# Changing a minibinder against BamE

The target is outer membrane protein assembly factor BamE from the Rhizobium/Agrobacterium group.

Target sequence: MAWQITPRAGLSDLRFGMSREDVEAVIGLPGSVKTTRSGRTRLEYGHTSLALVFVDDALVEINLLPEISGGLVLDGLDLMTSKERDVVAALRKRDDAAKERNGFLIFSRLGIALSGFEPPEADQKAVTVFGPNHPWSTP

Starting binder sequence: MSPELQANIDDAVTRISNIIRGVLRRNPDLPPGSKFIVEIPANLSDDPDKPREVKAEFEKEKKPGDGNTAKAIEEAEDTLLRLVQ

The two are predicted to dock like this:
């Protein structure tokens, strides 16, 4: 089953803004839950390949590793299995104002950030999908 | 703490989390007590032209079931917060 990105809105049946209770009703109980000192609650699924981040009981960020099952798709493009440079090029066509911050290549209009894609670095590779209230979405 | 510095810390924690989870996922047979040092660029200073290297040390826990990824990430965040005090 592929994870489908809806830019700035969600991932498959998950929507940014959902409470933890709502998320658990959709995708089940996480394998790990922890709240950081900054107040971010992280839920981990899929043997750590998927991490969901909540602030004030609202889903704001989803982090995915290449080992997720089913793939990660935006408009028919699998971001995990396509060549890294092809993914970057495709995303730049959709958002020409990408910026780099602390090792993330951030596409604010798409709600997508890439790490380990430019240059390609397998041990660093991850995709982050984020909502409109995430710091990367607003200045 | 400024909102900008907190955002940089949050970015660093996300990078550290992704790297540690990836290492553990790809290396399920790592011996207990194995150490992993994560170095990432993050701006933990007032000078945007001189980002500090973030070094977070992860040691694989000897006991299963401790949620070791979450604990390691929390310890990394605590270290970053102390560095900016």
């Amino acid at each position: 089953m592929a994870w489908q990105i809806t830019p700035r809105a969600g991932l498959s049946d998950l929507r940014f803004g959902m409470s933890r209770e709502d998320v658990e009703a959709v995708i089940g109980l996480p394998g790990s839950v922890k709240t950081t000192r900054s107040g971010r609650t992280r839920l981990e699924y899929g043997h750590t390949s998927l991490a969901l981040v909540f602030v004030d009981d609202a889903l704001v960020e989803i982090n995915l590793l290449p080992e997720i099952s089913g793939g990660l798709v935006l408009d028919g493009l699998d971001l995990m299995t396509s060549k890294e440079r092809d993914v970057v090029a495709a995303l730049r066509k959709r958002d020409d104002a990408a910026k780099e911050r602390n090792g993330f290549l951030i596409f604010s209009r798409l709600g997508i950030a890439l790490s380990g894609f430019e240059p390609p670095e397998a041990d660093q590779k991850a995709v982050t999908v984020f909502g409109p209230n995430h710091p990367w979405s607003t200045p | 703490m400024s909102p900008e510095l907190q955002a940089n810390i949050d970015d660093a924690v996300t990078r550290i989390s992704n790297i540690i989870r990836g290492v553990l996922r790809r290396n399920p047979d790592l011996p207990p007590g194995s150490k992993f040092i994560v170095e990432i660029p993050a701006n933990l200073s007032d000078d945007p032209d001189k980002p500090r290297e973030v070094k977070a040390e992860f040691e694989k826990e000897k006991k299963p079931g401790d949620g070791n990824t979450a604990k390691a990430i929390e310890e990394a965040e605590d270290t970053l917060l102390r560095l900016v005090q």

All structures and binding changes here are computed predictions, not measurements.

## 1. Position 21

The first mutant changes R to M at binder position 21, in helix 1, where arginine rests against target E44, A51 and L65. According to the prediction, it binds better than the starting binder, and it becomes the working design.

Methionine keeps those neighbors and adds target G46 and L50, while hydrogen bonds rearrange elsewhere. A flexible, nonpolar side chain probably suits this partly hydrophobic patch.

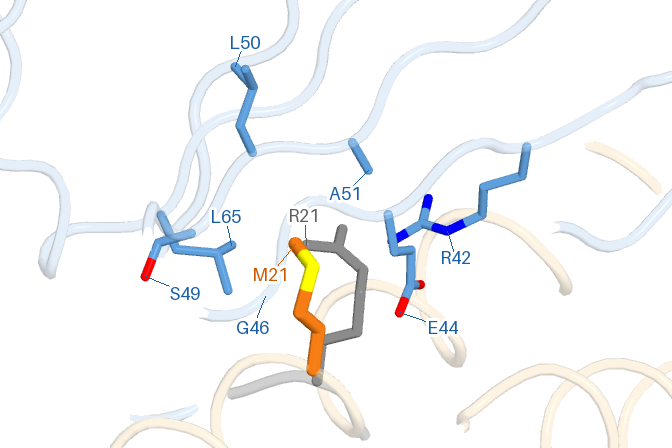
R (gray) to M (orange) at position 21, with target residues including E44, L50, A51 and L65 in blue. Throughout, dashed lines are the polar contacts of just the one model drawn; the text counts only contacts that most of the models share.

## 2. Positions 10, 51 and 70

This mutant changes D to E at position 10, P to D at 51 and A to P at 70. D10 contacts target S38 and R40, loop residue P51 has no lasting partner, and A70 in helix 2 touches target K34. Placed in the working design, these changes leave predicted binding about where it was and are not kept.

The binder's E10 and P70 only graze the target, and D51 stays free. The contacts do not explain why this costs so little.

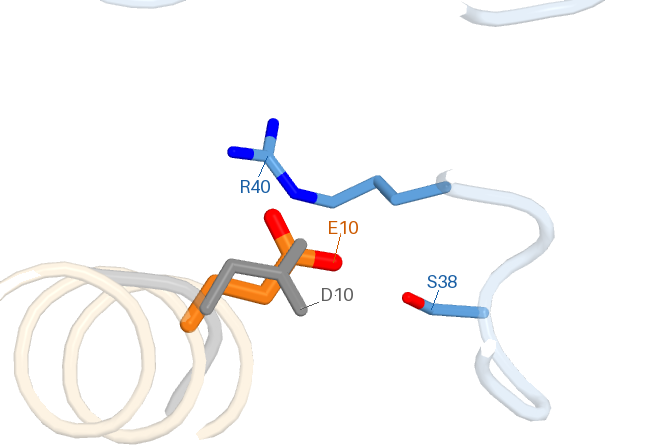
D to E at position 10, with target S38 and R40.

## 3. Positions 8, 77 and 78

The changes are N to H at position 8, E to Q at 77 and D to Q at 78. N8 in helix 1 hydrogen-bonds to target R101 and N102; in helix 2, E77 contacts target T36 and R37, and D78 forms a salt bridge with that arginine. Predicted affinity falls relative to the working design.

H8 retains only target N102, and both glutamines disengage. Removing negative charge beside an arginine plausibly hurts, but the histidine may contribute too.

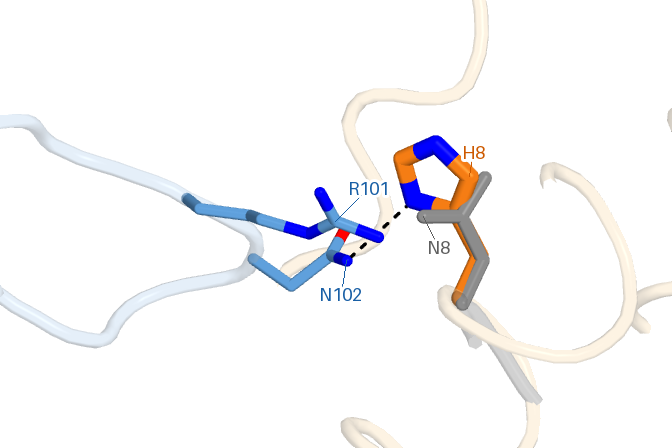
N to H at position 8, with target R101 and N102.

## 4. Positions 17 and 73

Next come S to T at position 17 and I to L at 73, where the old residues touch target R42 and K34, respectively. The modelled interface is likely about as good as that of the working design, which stays.

T17 keeps its partner, and L73 adds target T36 and R42. These conservative changes show that extra contacts need not bring a gain.

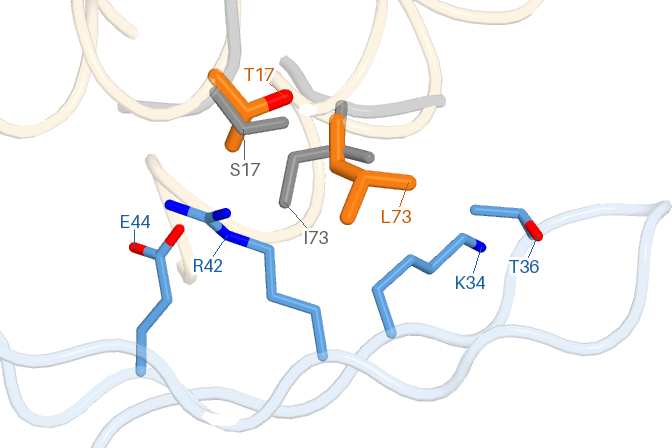
I to L at position 73 and S to T at 17, with target K34, T36, R42 and E44.

## 5. Positions 17, 66 and 73

Here I to L at position 73 joins S to E at 17 and D to P at 66. I73 touches target K34, S17 touches target R42, and loop residue D66 has no stable contact. The combination weakens predicted binding.

E17 gains a salt bridge to target R42, P66 skims target G31, and L73 meets target K34 and T36. Since leucine is tolerated in the previous mutant, suspicion falls on the new charge or a stiffened loop.

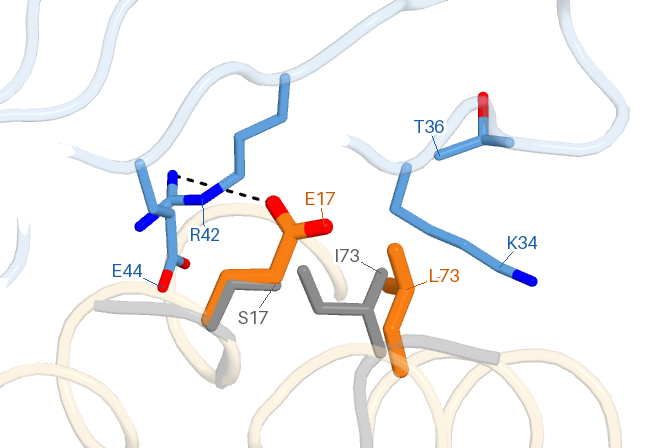
S to E at position 17 and I to L at 73, with target K34, T36, R42 and E44.

## 6. Position 8

A single change, N to Q at position 8, lengthens the side chain that hydrogen-bonds to target R101 and N102. The mutant is predicted to bind worse than the working design.

Q8 still touches target N102, but both bonds disappear and the binder shifts. The amide group is the same, so its reach probably matters.

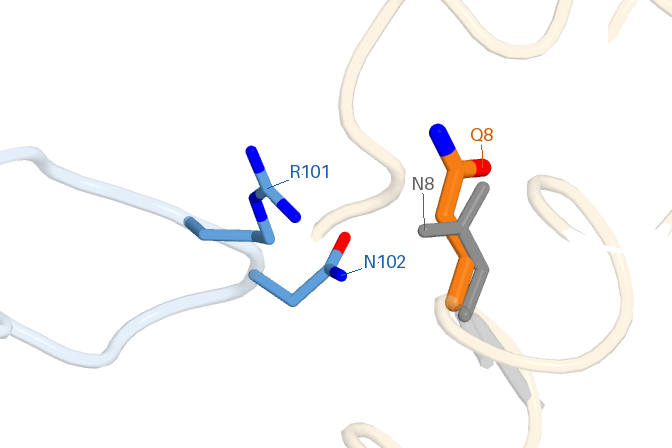
N to Q at position 8, with target R101 and N102.

## 7. Position 41

This mutant changes P to I at position 41, a strand 1 site without persistent target contact. Placed in the working design, it shifts computed binding unfavorably.

I41 finds no partner either, while the binder's T69 and I73 lose target E44 and K34, respectively. The effect seems indirect, and local contacts do not explain it.

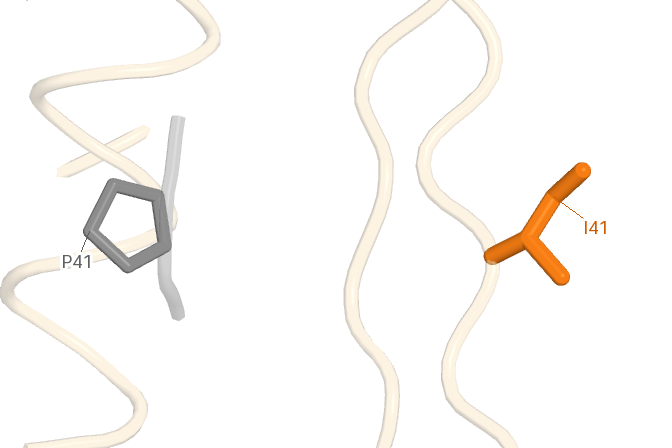
P to I at position 41, with the old binder overlaid on the new pose.

## 8. Positions 7, 41 and 43

The changes are A to L at position 7, P to V at 41 and N to D at 43. A7 in helix 1 grazes target R101, P41 has no steady partner, and loop residue N43 hydrogen-bonds to target N102. Expected affinity drops below that of the working design.

L7 reaches target P135, but neither V41 nor D43 engages. The lost hydrogen bond may matter, although the changes cannot be separated.

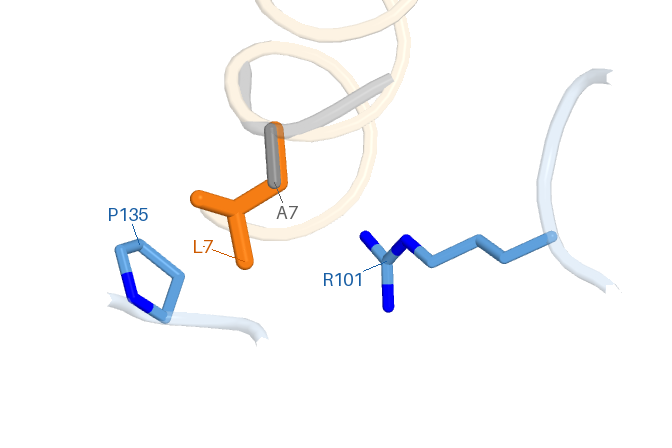
A to L at position 7, with target R101 and P135.

## 9. Positions 11 and 32

This mutant pairs D to E at position 11 with P to V at 32. D11 in helix 1 forms a salt bridge with target R101, hydrogen-bonds to target N102 and W136, and touches target F104; loop residue P32 has no regular contact. The predicted interface is likely better, and both changes enter the working design.

E11 preserves those interactions and also lies against target R101, while V32 stays free. Elsewhere, binder E39 and D66 engage target Q124 and S32, respectively. The longer acid may fit better, though it is not tested alone.

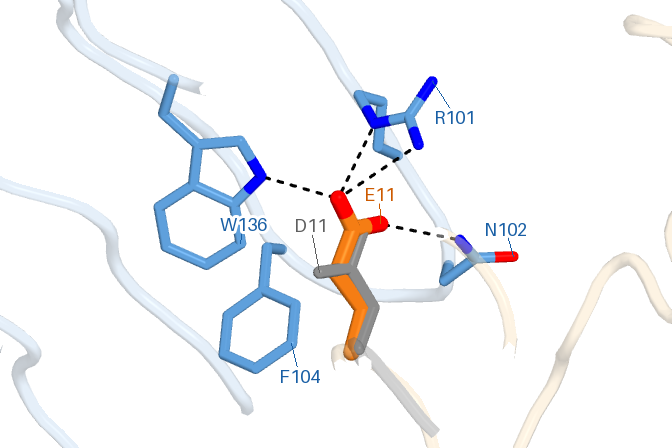
D to E at position 11, with target R101, N102, F104 and W136.

## 10. Positions 41, 55 and 63

Now P to I at position 41 comes with K to P at 55, in strand 2, and K to L at 63, in a loop. P41 brushes target N102 and G103, and neither lysine holds the target. Together the changes strengthen predicted binding, and all three are carried forward.

The new residues gain no contacts, but binder R15 and A42 engage target N102. A subtle adjustment of the fold is possible. I41 is unfavorable alone in mutant 7, so its effect may depend on context or be outweighed here.

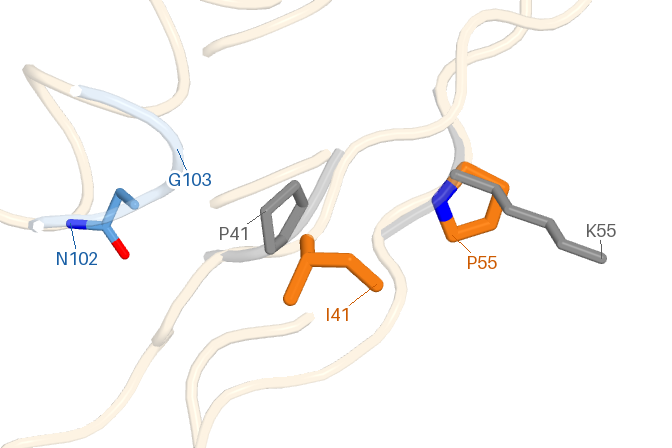
P to I at position 41 and K to P at 55, with target N102 and G103.

## 11. Positions 66 and 74

The changes are D to G at position 66 and E to S at 74. D66 now hydrogen-bonds to target G31, S32 and G46, and E74 in helix 2 forms a salt bridge with target K34. The prediction has this mutant binding worse than the working design.

G66 lets go, and S74 scarcely reaches the lysine. Losing either anchor could account for the decline.

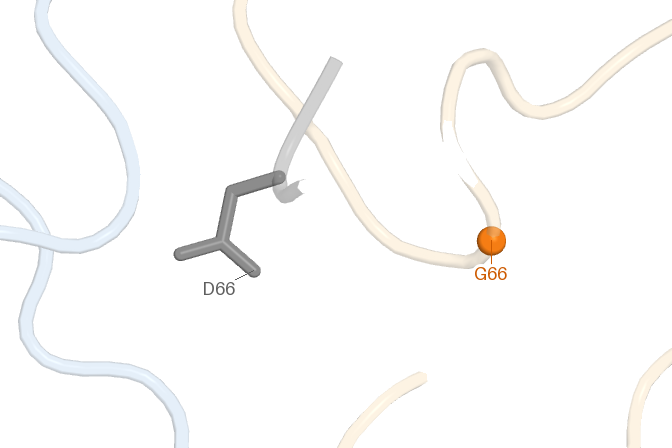
D to G at position 66, with the old binder overlaid on the new pose.

## 12. Positions 14, 77 and 81

This mutant changes T to E at position 14, E to Y at 77 and L to Q at 81. T14 in helix 1 contacts target R40 and F104; E77 and L81 both touch target R37, and E77 also meets target T36. In the working design, these changes shift modelled binding unfavorably.

Y77 loses a hydrogen bond to target R37, while Q81 gains one. E14 forms salt bridges with target R40 and R42 but sits near target E61, where repulsion may offset the attraction.

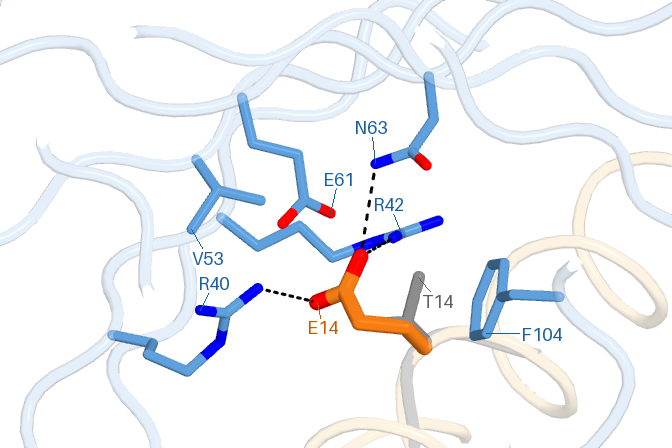
T to E at position 14, with target R40, R42, E61, N63 and F104.

## 13. Position 73

The sole change is I to E at position 73, where isoleucine nestles against target K34, R42 and E44. Predicted affinity falls far below that of the working design.

E73 holds no steady contact, and the binder also loses interactions with target N102 and Q124. Charged residues have nonpolar stems, which isoleucine or leucine can probably cover better than a water-seeking carboxylate.

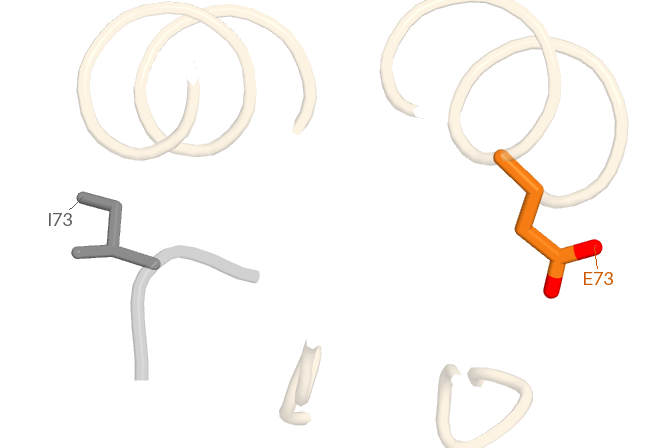
I to E at position 73, with the old binder overlaid on the new pose.

## 14. Positions 8, 15 and 81

The changes are N to L at position 8, R to M at 15 and L to F at 81. N8 hydrogen-bonds to target R101 and N102, and L81 touches target R37. R15 in helix 1 lies across target G103 and F104, hydrogen-bonding to target N102 and Q124. The combination greatly weakens predicted binding.

L8 makes only glancing contact, M15 rests on target G103, F104 and S115, and F81 keeps its neighbor. The hydrogen bonds lost at positions 8 and 15 are a likely cause.

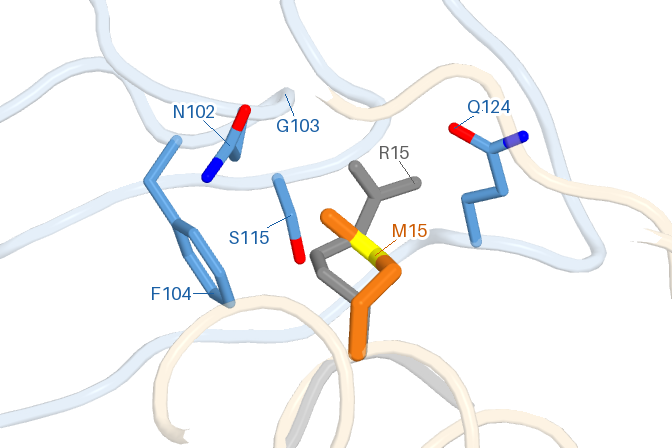
R to M at position 15, with target N102, G103, F104, S115 and Q124.

## 15. Positions 14 and 15

This mutant changes T to D at position 14 and R to W at 15. T14 contacts target R40 and F104, and R15 contacts target N102, G103, F104 and Q124. It is predicted to bind less well than the working design.

W15 covers much the same surface without arginine's hydrogen bonds. D14, like E14 earlier, pairs with target R40 and R42 but approaches target E61, again suggesting repulsion.

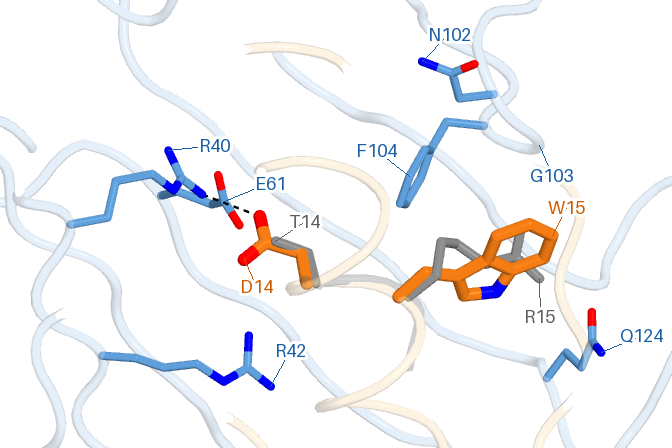
R to W at position 15 and T to D at 14, with target R40, R42, E61, F104 and Q124.

## 16. Positions 18, 26 and 66

The changes are N to H at position 18, R to S at 26 and D to K at 66. In helix 1, N18 hydrogen-bonds to target R42 and N63, and R26 forms salt bridges with target E67 and D123; D66 holds target G31, S32 and G46. Introduced into the working design, they move computed binding unfavorably.

H18 keeps the bond to target N63 and meets target F104 and A126. S26 loses both salt bridges, and K66 retains only target G31. Several lost polar interactions probably add up.

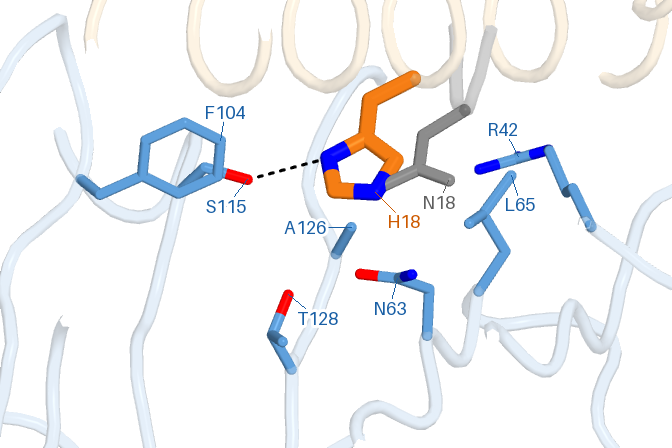
N to H at position 18, with target R42, N63, L65, F104 and A126.

## 17. Positions 15 and 25

Here R to W at position 15 accompanies R to Q at 25, also in helix 1. R15 contacts target N102, G103, F104 and Q124, and R25 leans on target E67. Predicted affinity stays roughly level, so the working design stands.

Q25 keeps its partner, and W15 spreads over target G103, F104, S115 and Q124, perhaps compensating for lost hydrogen bonds. This points toward D14 as the liability in mutant 15.

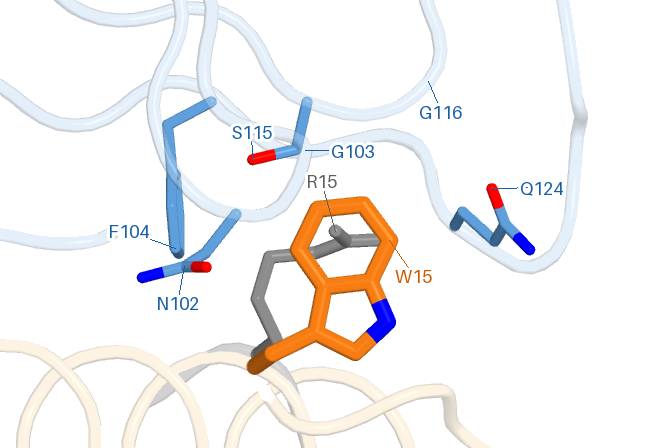
R to W at position 15, with target N102, G103, F104, S115 and Q124.

## 18. Positions 14 and 39

This mutant changes T to L at position 14 and E to N at 39, in strand 1. T14 contacts target R40 and F104, and the backbone of E39 hydrogen-bonds to target Q124. The modelled interface is likely on a par with the working design's, and neither change is kept.

L14 rests against target E61 and F104, presumably tolerated because it brings no charge. N39 keeps the backbone bond, which need not depend on the side chain.

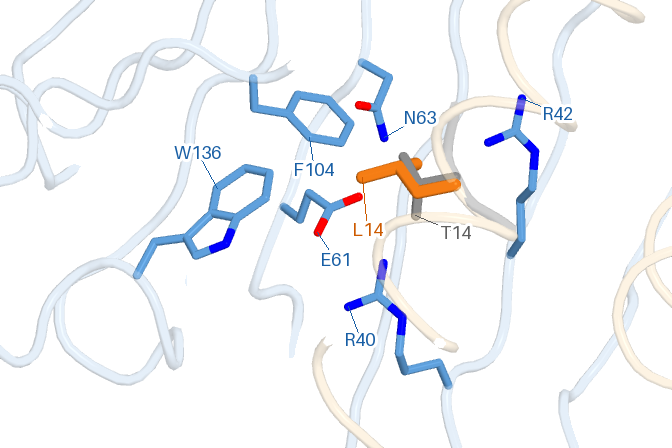
T to L at position 14, with target R40, R42, E61 and F104.

## The final design

The best design is mutant 10, predicted to bind far better than the start, with a confidently modelled interface. It carries R to M at position 21, D to E at 11, P to V at 32, P to I at 41, K to P at 55 and K to L at 63.

Final binder sequence: MSPELQANIDEAVTRISNIIMGVLRRNPDLPVGSKFIVEIIANLSDDPDKPREVPAEFEKEKLPGDGNTAKAIEEAEDTLLRLVQ

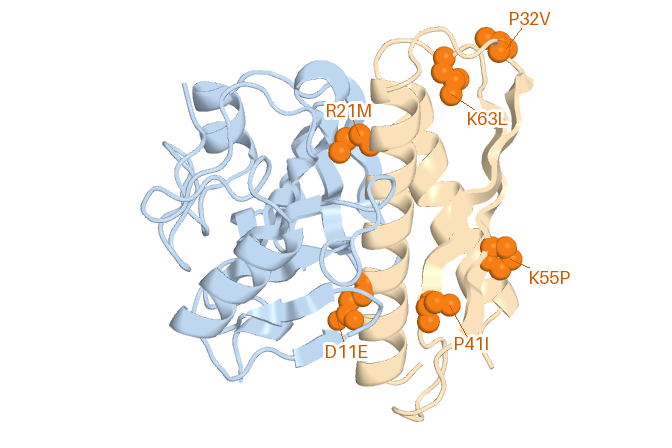
The final complex, with the target pale blue, the binder pale orange and side chains that differ from the start as orange spheres.

## What BamE wants from a binder

On binder helix 1, the predictions favor asparagine at 8 and an acid at 11 (glutamate in the best design), both facing target R101 and N102. They favor nonpolar methionine at 21 against target L50, A51 and L65. Position 15 appears to accept arginine or tryptophan over target F104, and position 14 uncharged threonine or leucine. Binder N18 and R26 seem worth keeping, though they are changed only in combination.

On helix 2, the predictions favor isoleucine or leucine at 73. Combined changes also suggest keeping acids at 74, 77 and 78, near target K34 and R37, and aspartate at loop position 66.

The predictions argue most clearly against glutamate at 73 and against lengthening the amide at 8. More tentatively, they disfavor acids at 14 and removing the hydrogen bonds at 8 and 15 together. A new salt bridge does not ensure better predicted binding, so judge each charge by all of its neighbors.